Side-chain swaps in a minibinder against an archaeal metal-dependent regulator

The target is a metal-dependent transcriptional regulator from a Candidatus Bathyarchaeota archaeon, or possibly one domain of it. The binding site is largely helical, with a short loop and a mix of hydrophobic and polar side chains. Every structure and binding outcome here is computed rather than measured.

Target sequence: MLSLNIKLTDREFQYLMHIYNLSIESGRAVYSDELARIMGVKQSSSISVLHRLREKGLIIYEPRAGAFLTKIGRNIAESIIHRHRILEKFLVDYLKMTPKEACVESINIQLNFSEKTIEKLCLLLSKPNVCPCGKHIPHPHSR

Starting binder, 65 residues: DELEEERDEVIEYADETMDEIEEIREESGGKLTPAQKAKIGKYFRGAIKSFKKLRKKEAEEEAAQ

A model of the two together, with the target as the first chain:
Amino acid sequence: MLSLNIKLTDREFQYLMHIYNLSIESGRAVYSDELARIMGVKQSSSISVLHRLREKGLIIYEPRAGAFLTKIGRNIAESIIHRHRILEKFLVDYLKMTPKEACVESINIQLNFSEKTIEKLCLLLSKPNVCPCGKHIPHPHSR
Amino acid sequence: DELEEERDEVIEYADETMDEIEEIREESGGKLTPAQKAKIGKYFRGAIKSFKKLRKKEAEEEAAQ
Repeated sequence: MLSLNIKLTDREFQYLMHIYNLSIESGRAVYSDELARIMGVKQSSSISVLHRLREKGLIIYEPRAGAFLTKIGRNIAESIIHRHRILEKFLVDYLKMTPKEACVESINIQLNFSEKTIEKLCLLLSKPNVCPCGKHIPHPHSR
Repeated sequence: DELEEERDEVIEYADETMDEIEEIREESGGKLTPAQKAKIGKYFRGAIKSFKKLRKKEAEEEAAQ
């Protein structure tokens, strides 16, 4: 089981999530300008984050070619998405948040839950395949 | 430092809360009533407030550096 043992900042976490969401079905490159637009920041800020993700081995990135997830980057992104969407489901089901509230709240707290706790929450929720917003929940550690 | 220690404490609280939740699940035979779900939600509200406060402190310290 790949664990989240590479230390990521909150911004790096969110960038990896967006790269995954934008590229997973198409396999296309993801560019710094679209990430900057999504994050509401200057393009130079997004380029800085992409270089850090590249240095951590999570993406292949050249400014003109764009960003692609590495194999390790994809595995970590799926664990991040799993964590994010499990927490969304829990917040809706157990704390009665709306899906929109749960999405925002999950972003704010997801790095503070241990993998042990996320796995137990997943089991408590009966390994859901769809989050409250209608998106797929990957299960990268299922056998 | 103080923020790392506070983070570890909040993580430990959440892990201990999950142990209690597992006891509730075992008592119910794996099927939870609305009252049991409300009890689980109550346990986690405190932890979630602490996680949010901690993240706000961390973001403020990052911006100041």

The binder meets the site with two helices. On the first, D15 hydrogen bonds to target S114 and T117, while M18 rests against target T117, K120 and L121. The second lays I40, F44, I48 and F51 across target F90, Y94, I109 and F113, and forms salt bridges from K52 to target E105 and from R55 to target D10. Each candidate makes one swap in the running best, which begins as this design.

The D19W form of the binder is predicted to grip the target less tightly. On the first helix, D19 forms a salt bridge with target K120. Tryptophan replaces that charge with a bulky ring, and the modelled pose becomes unreliable. Either the lost charge or the added size could be responsible, and D19 stays.

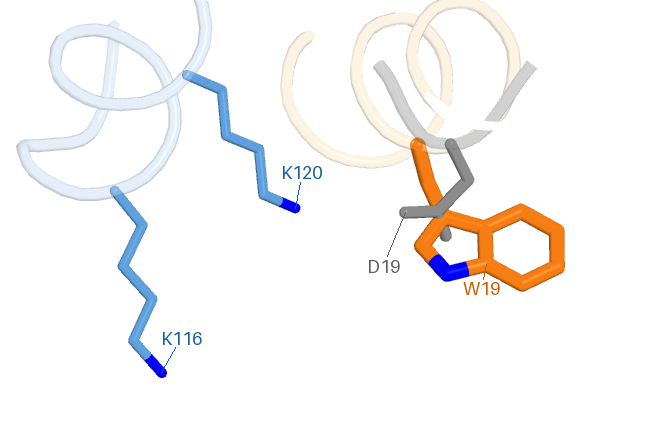
D19W near target K116 and K120, with the old side chain in gray, the new one in orange and target residues in blue. In every panel, a dashed line is a polar contact in that particular model; a bond that most other predictions lack is treated as absent in the text.

The R7Q variant is expected to bind about as well as the running best. R7, early in the first helix, only grazes target N112, and glutamine makes no lasting contact. A few contacts shift elsewhere, but this arginine appears to contribute little. The swap is not kept.

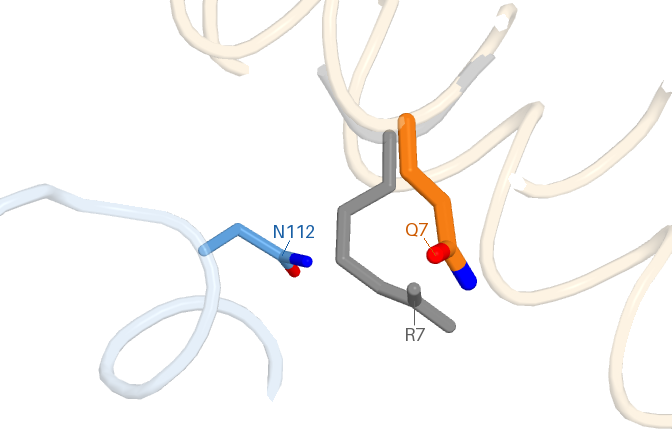
R7Q shown with target N112.

For the E22M variant, predicted affinity rises. E22, on the first helix, lies against target K120 and forms a salt bridge with it. Methionine gives up the bridge but still touches K120 and reaches target L123, while binder R45 gains a hydrogen bond to the backbone of target L95. A flexible nonpolar chain plausibly suits the leucine and the lysine's hydrocarbon stem, especially with binder D19 available to pair with the charge. This becomes the running best.

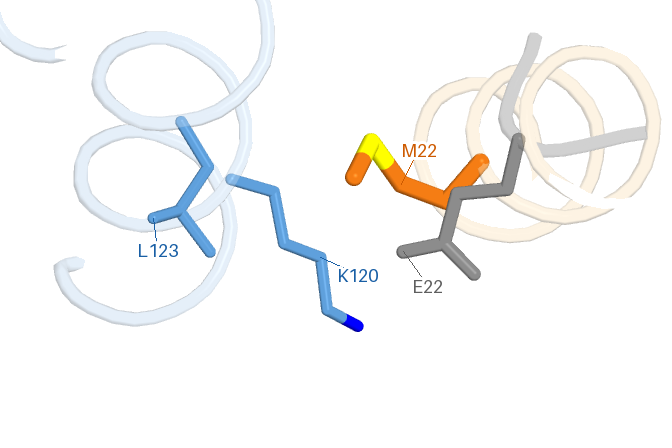
E22M beside target K120 and L123.

For the binder carrying R45M, association is predicted to be disfavored relative to the running best. Methionine keeps this second-helix position against target L95 but cannot donate arginine's hydrogen bond to its backbone. Elsewhere, binder F44 gains contact with target L121 and binder I11 loses target N112. The missing hydrogen bond is a likely cost, and R45 is retained.

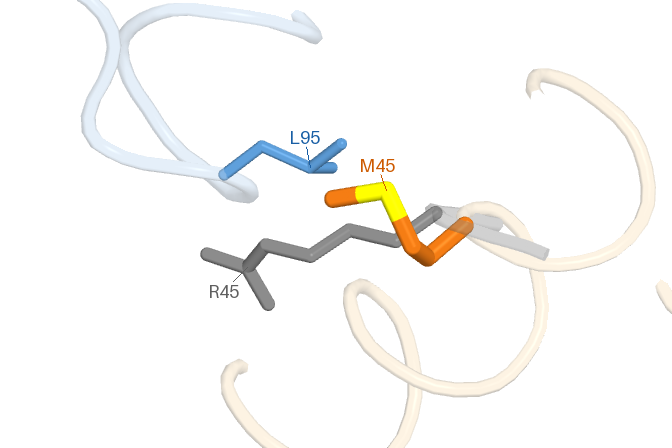
R45M next to target L95.

The V10A form is predicted to grip the target more tightly. Neither valine nor alanine at this first-helix position touches the target consistently, so the contacts do not explain the gain. Alanine favors helices more than valine does, which may help. V10A joins E22M in the running best.

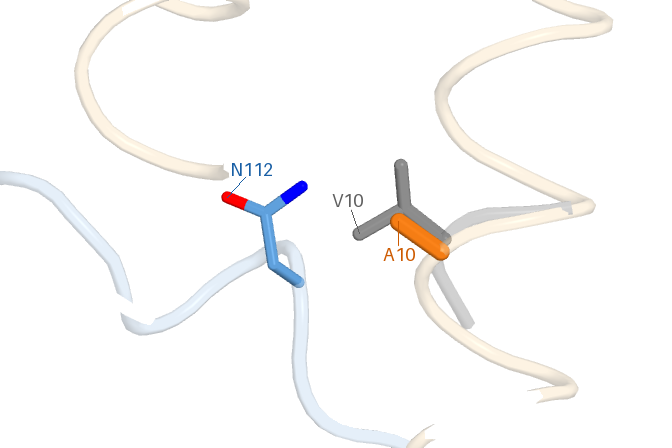
V10A shown with target N112.

The I11L variant is predicted to bind far worse. I11, on the first helix, sits against N112 and S114 in the target's loop, and with leucine the binder has no dependable modelled placement. The two side chains are the same size but branch at different carbons, which suggests that shape matters here. I11 remains.

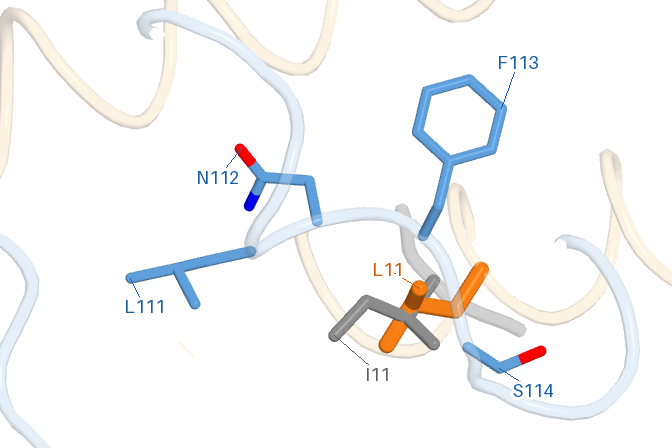
I11L alongside target L111, N112, F113 and S114.

For the D15Q variant, computed affinity falls steeply. One helical turn further along, D15 hydrogen bonds to target S114 and T117, and with glutamine the pose becomes uncertain. A short, charged carboxylate is a good acceptor for two neighboring hydroxyls, and a longer, neutral amide probably cannot reproduce that arrangement. The aspartate stays.

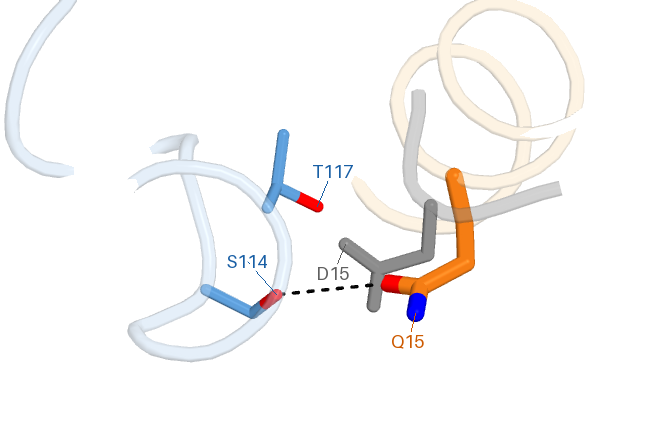
D15Q facing target S114 and T117.

With K37H, the modelled association is less favorable than that of the running best. Near the start of the second helix, both lysine and histidine lie against target Y94, so the contacts leave the decline unexplained. Lysine's long, flexible chain may follow the tyrosine ring more easily. The swap is dropped.

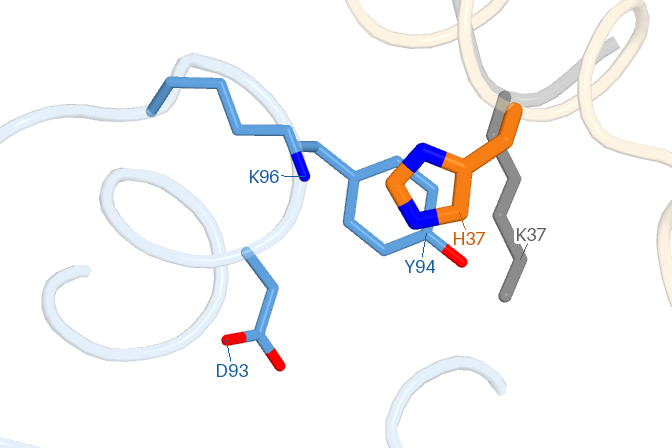
K37H near target D93, Y94 and K96.

The I48V form is expected to hold the target less tightly. I48, midway along the second helix, touches target I109, as does valine. With one carbon fewer, valine probably fills this hydrophobic space less completely, so keeping a partner need not mean keeping the fit. I48 is retained.

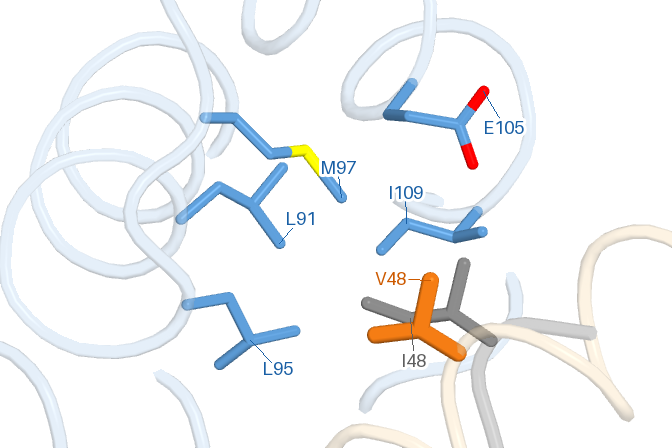
I48V among target L91, L95, M97, E105 and I109.

The R25Q variant is predicted to bind worse. In the running best, R25, late in the first helix, hydrogen bonds to the backbone of target L123. The shorter glutamine loses that bond and leans on target L124 instead, apparently a poor exchange. R25 stays.

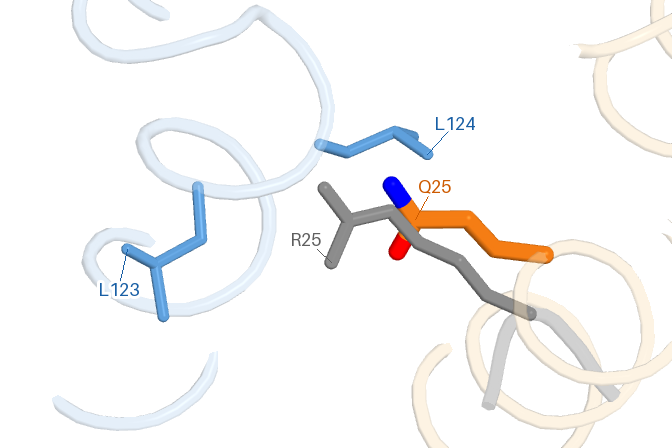
R25Q beside target L123 and L124.

For the F51V variant, predicted affinity rises sharply. F51, on the second helix, touches target N112 and F113. Valine keeps both and adds target I109. Contacts also change across the interface: binder A14 meets target F113, binder I40 reaches target L124, and binder F44 reaches target L87. Meanwhile, binder I11 leaves target N112 and S114, and binder R25 loses its backbone hydrogen bond. The pattern suggests that the large ring holds the binder slightly off the surface, and that valine lets both helices settle differently. The running best now carries E22M, V10A and F51V.

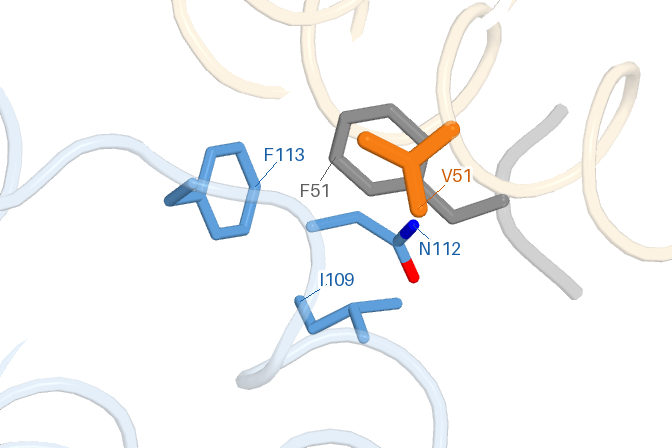
F51V against target I109, N112 and F113.

For the binder carrying G41A, predicted association is on par with the running best. G41, on the second helix, just brushes target Y94 and L95. Alanine's methyl group makes fuller contact with the tyrosine, but binder R45 loses its hydrogen bond to the backbone of target L95. The two effects may cancel, and the swap is not carried forward.

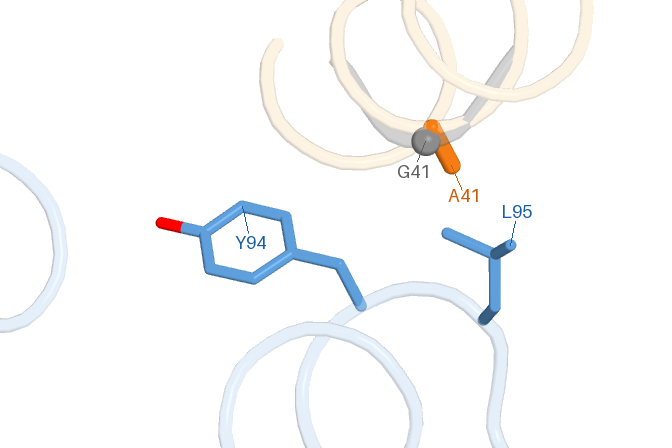
G41A next to target Y94 and L95.

The M18F form is predicted to grip far less tightly. M18 nestles between the first helix and target T117, K120 and L121, and phenylalanine leaves the binder without a reliable pose. Both residues are hydrophobic, but methionine can bend to fit where a broad, rigid ring probably cannot. M18 is kept.

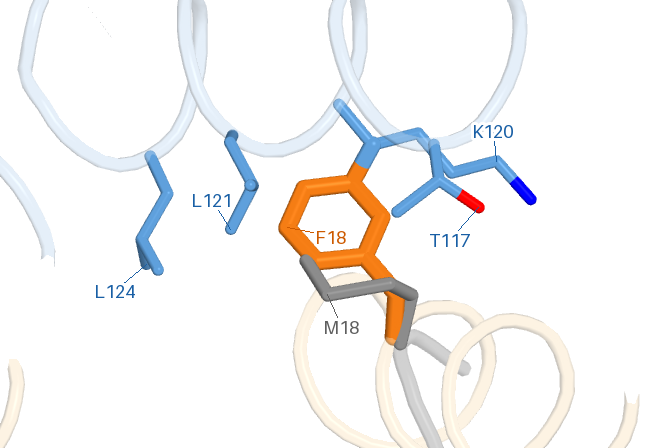
M18F among target T117, K120, L121 and L124.

The E58K variant is expected to bind worse. Neither residue at this position, late in the second helix, has a stable target contact, although distant binder I21 loses its hold on target L124. Reversing the charge might disturb the helix or longer-range electrostatics, but the contacts offer no direct explanation. E58 remains.

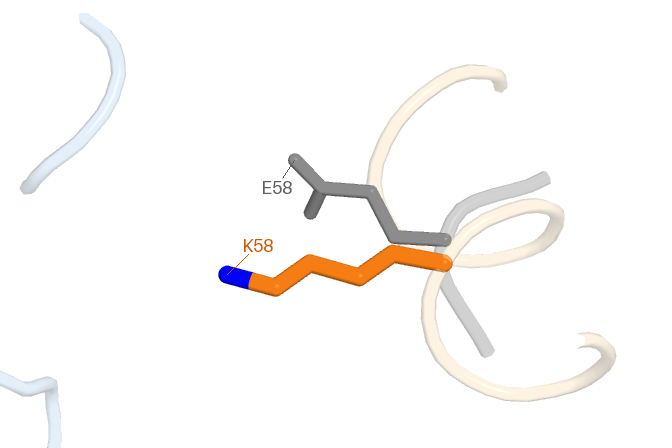
E58K, with no target residue close enough to be drawn.

For the K39R variant, computed affinity stays about level. This second-helix position keeps its positive charge and has no persistent target contact in either form. A salt bridge appears between binder D15 and target K116 without an evident benefit, and the running best is unchanged.

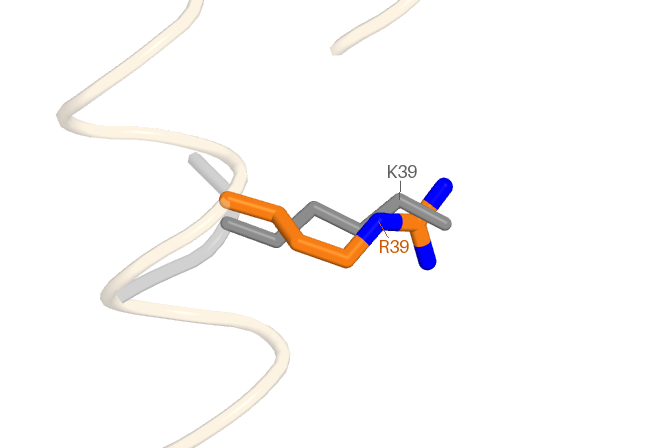
K39R, with no target residue near enough to show.

With I21Y, association is predicted to be disfavored relative to the running best. I21, on the first helix, touches target L124, whereas tyrosine finds no regular partner. The rest of the helix rearranges its contacts too. Binder R7 gains a hydrogen bond to target N112, I11 meets target F113, and D15 pairs with target K120. However, D15 loses its hydrogen bond to target S114, A14 leaves target F113, and M18 leaves target T117. The larger ring seems to unseat the helix, and the swap is discarded.

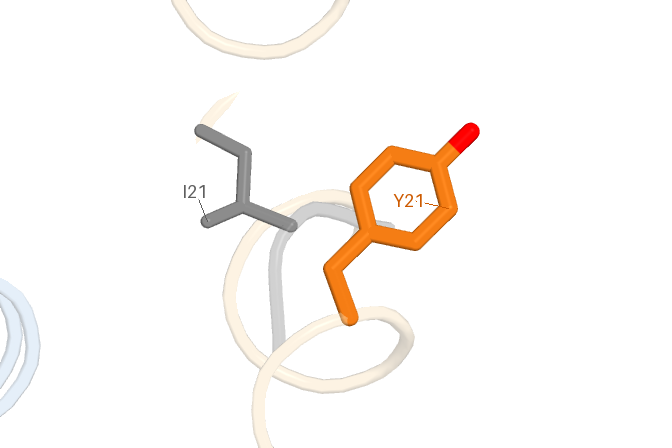
I21Y, with the old binder laid onto the new pose and no target residue close enough to be drawn.

The best design overall carries V10A, E22M and F51V. It is predicted to bind far better than the start, with a confidently modelled interface.

Final binder: DELEEERDEAIEYADETMDEIMEIREESGGKLTPAQKAKIGKYFRGAIKSVKKLRKKEAEEEAAQ

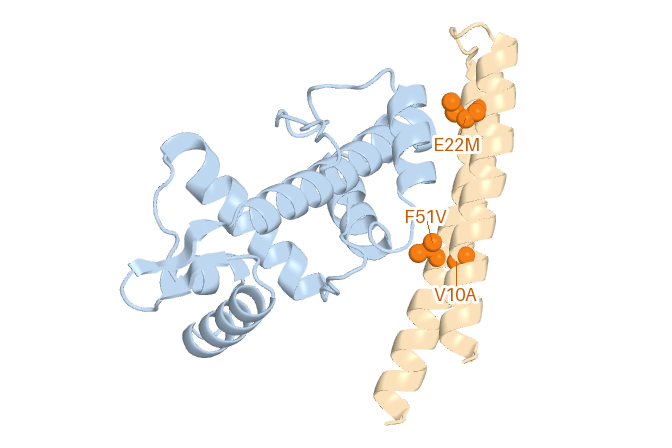
The final complex, with the target in pale blue, the binder in pale orange and the side chains that differ from the start as orange spheres.

The predictions favor a hydrophobic face whose side chains are closely sized to this target. On the binder's first helix, that means flexible methionines at 18 and 22 against target K120, and isoleucine at 21 against target L124. On the second, I40 and F44 cover the patch around target F90, while full-length isoleucine at 48 and compact valine at 51 meet target I109. Aromatic rings fare worse at binder positions 18, 19, 21 and 51, and even modest trimming at 48 is unfavorable.

Around that face, the predictions favor short acidic side chains at binder 15 and 19, for the hydroxyls of target S114 and T117 and the charge of target K120. They prefer the long basic chains of binder R25, K37 and R45, near target L124, Y94 and L95 respectively, to the replacements tried. Binder K52 and R55 still form their salt bridges in the final model, though neither is tested by a swap. Finally, positions without steady contacts in that model can still matter: the predictions favor alanine at binder 10 and argue against leucine at 11 or lysine at 58.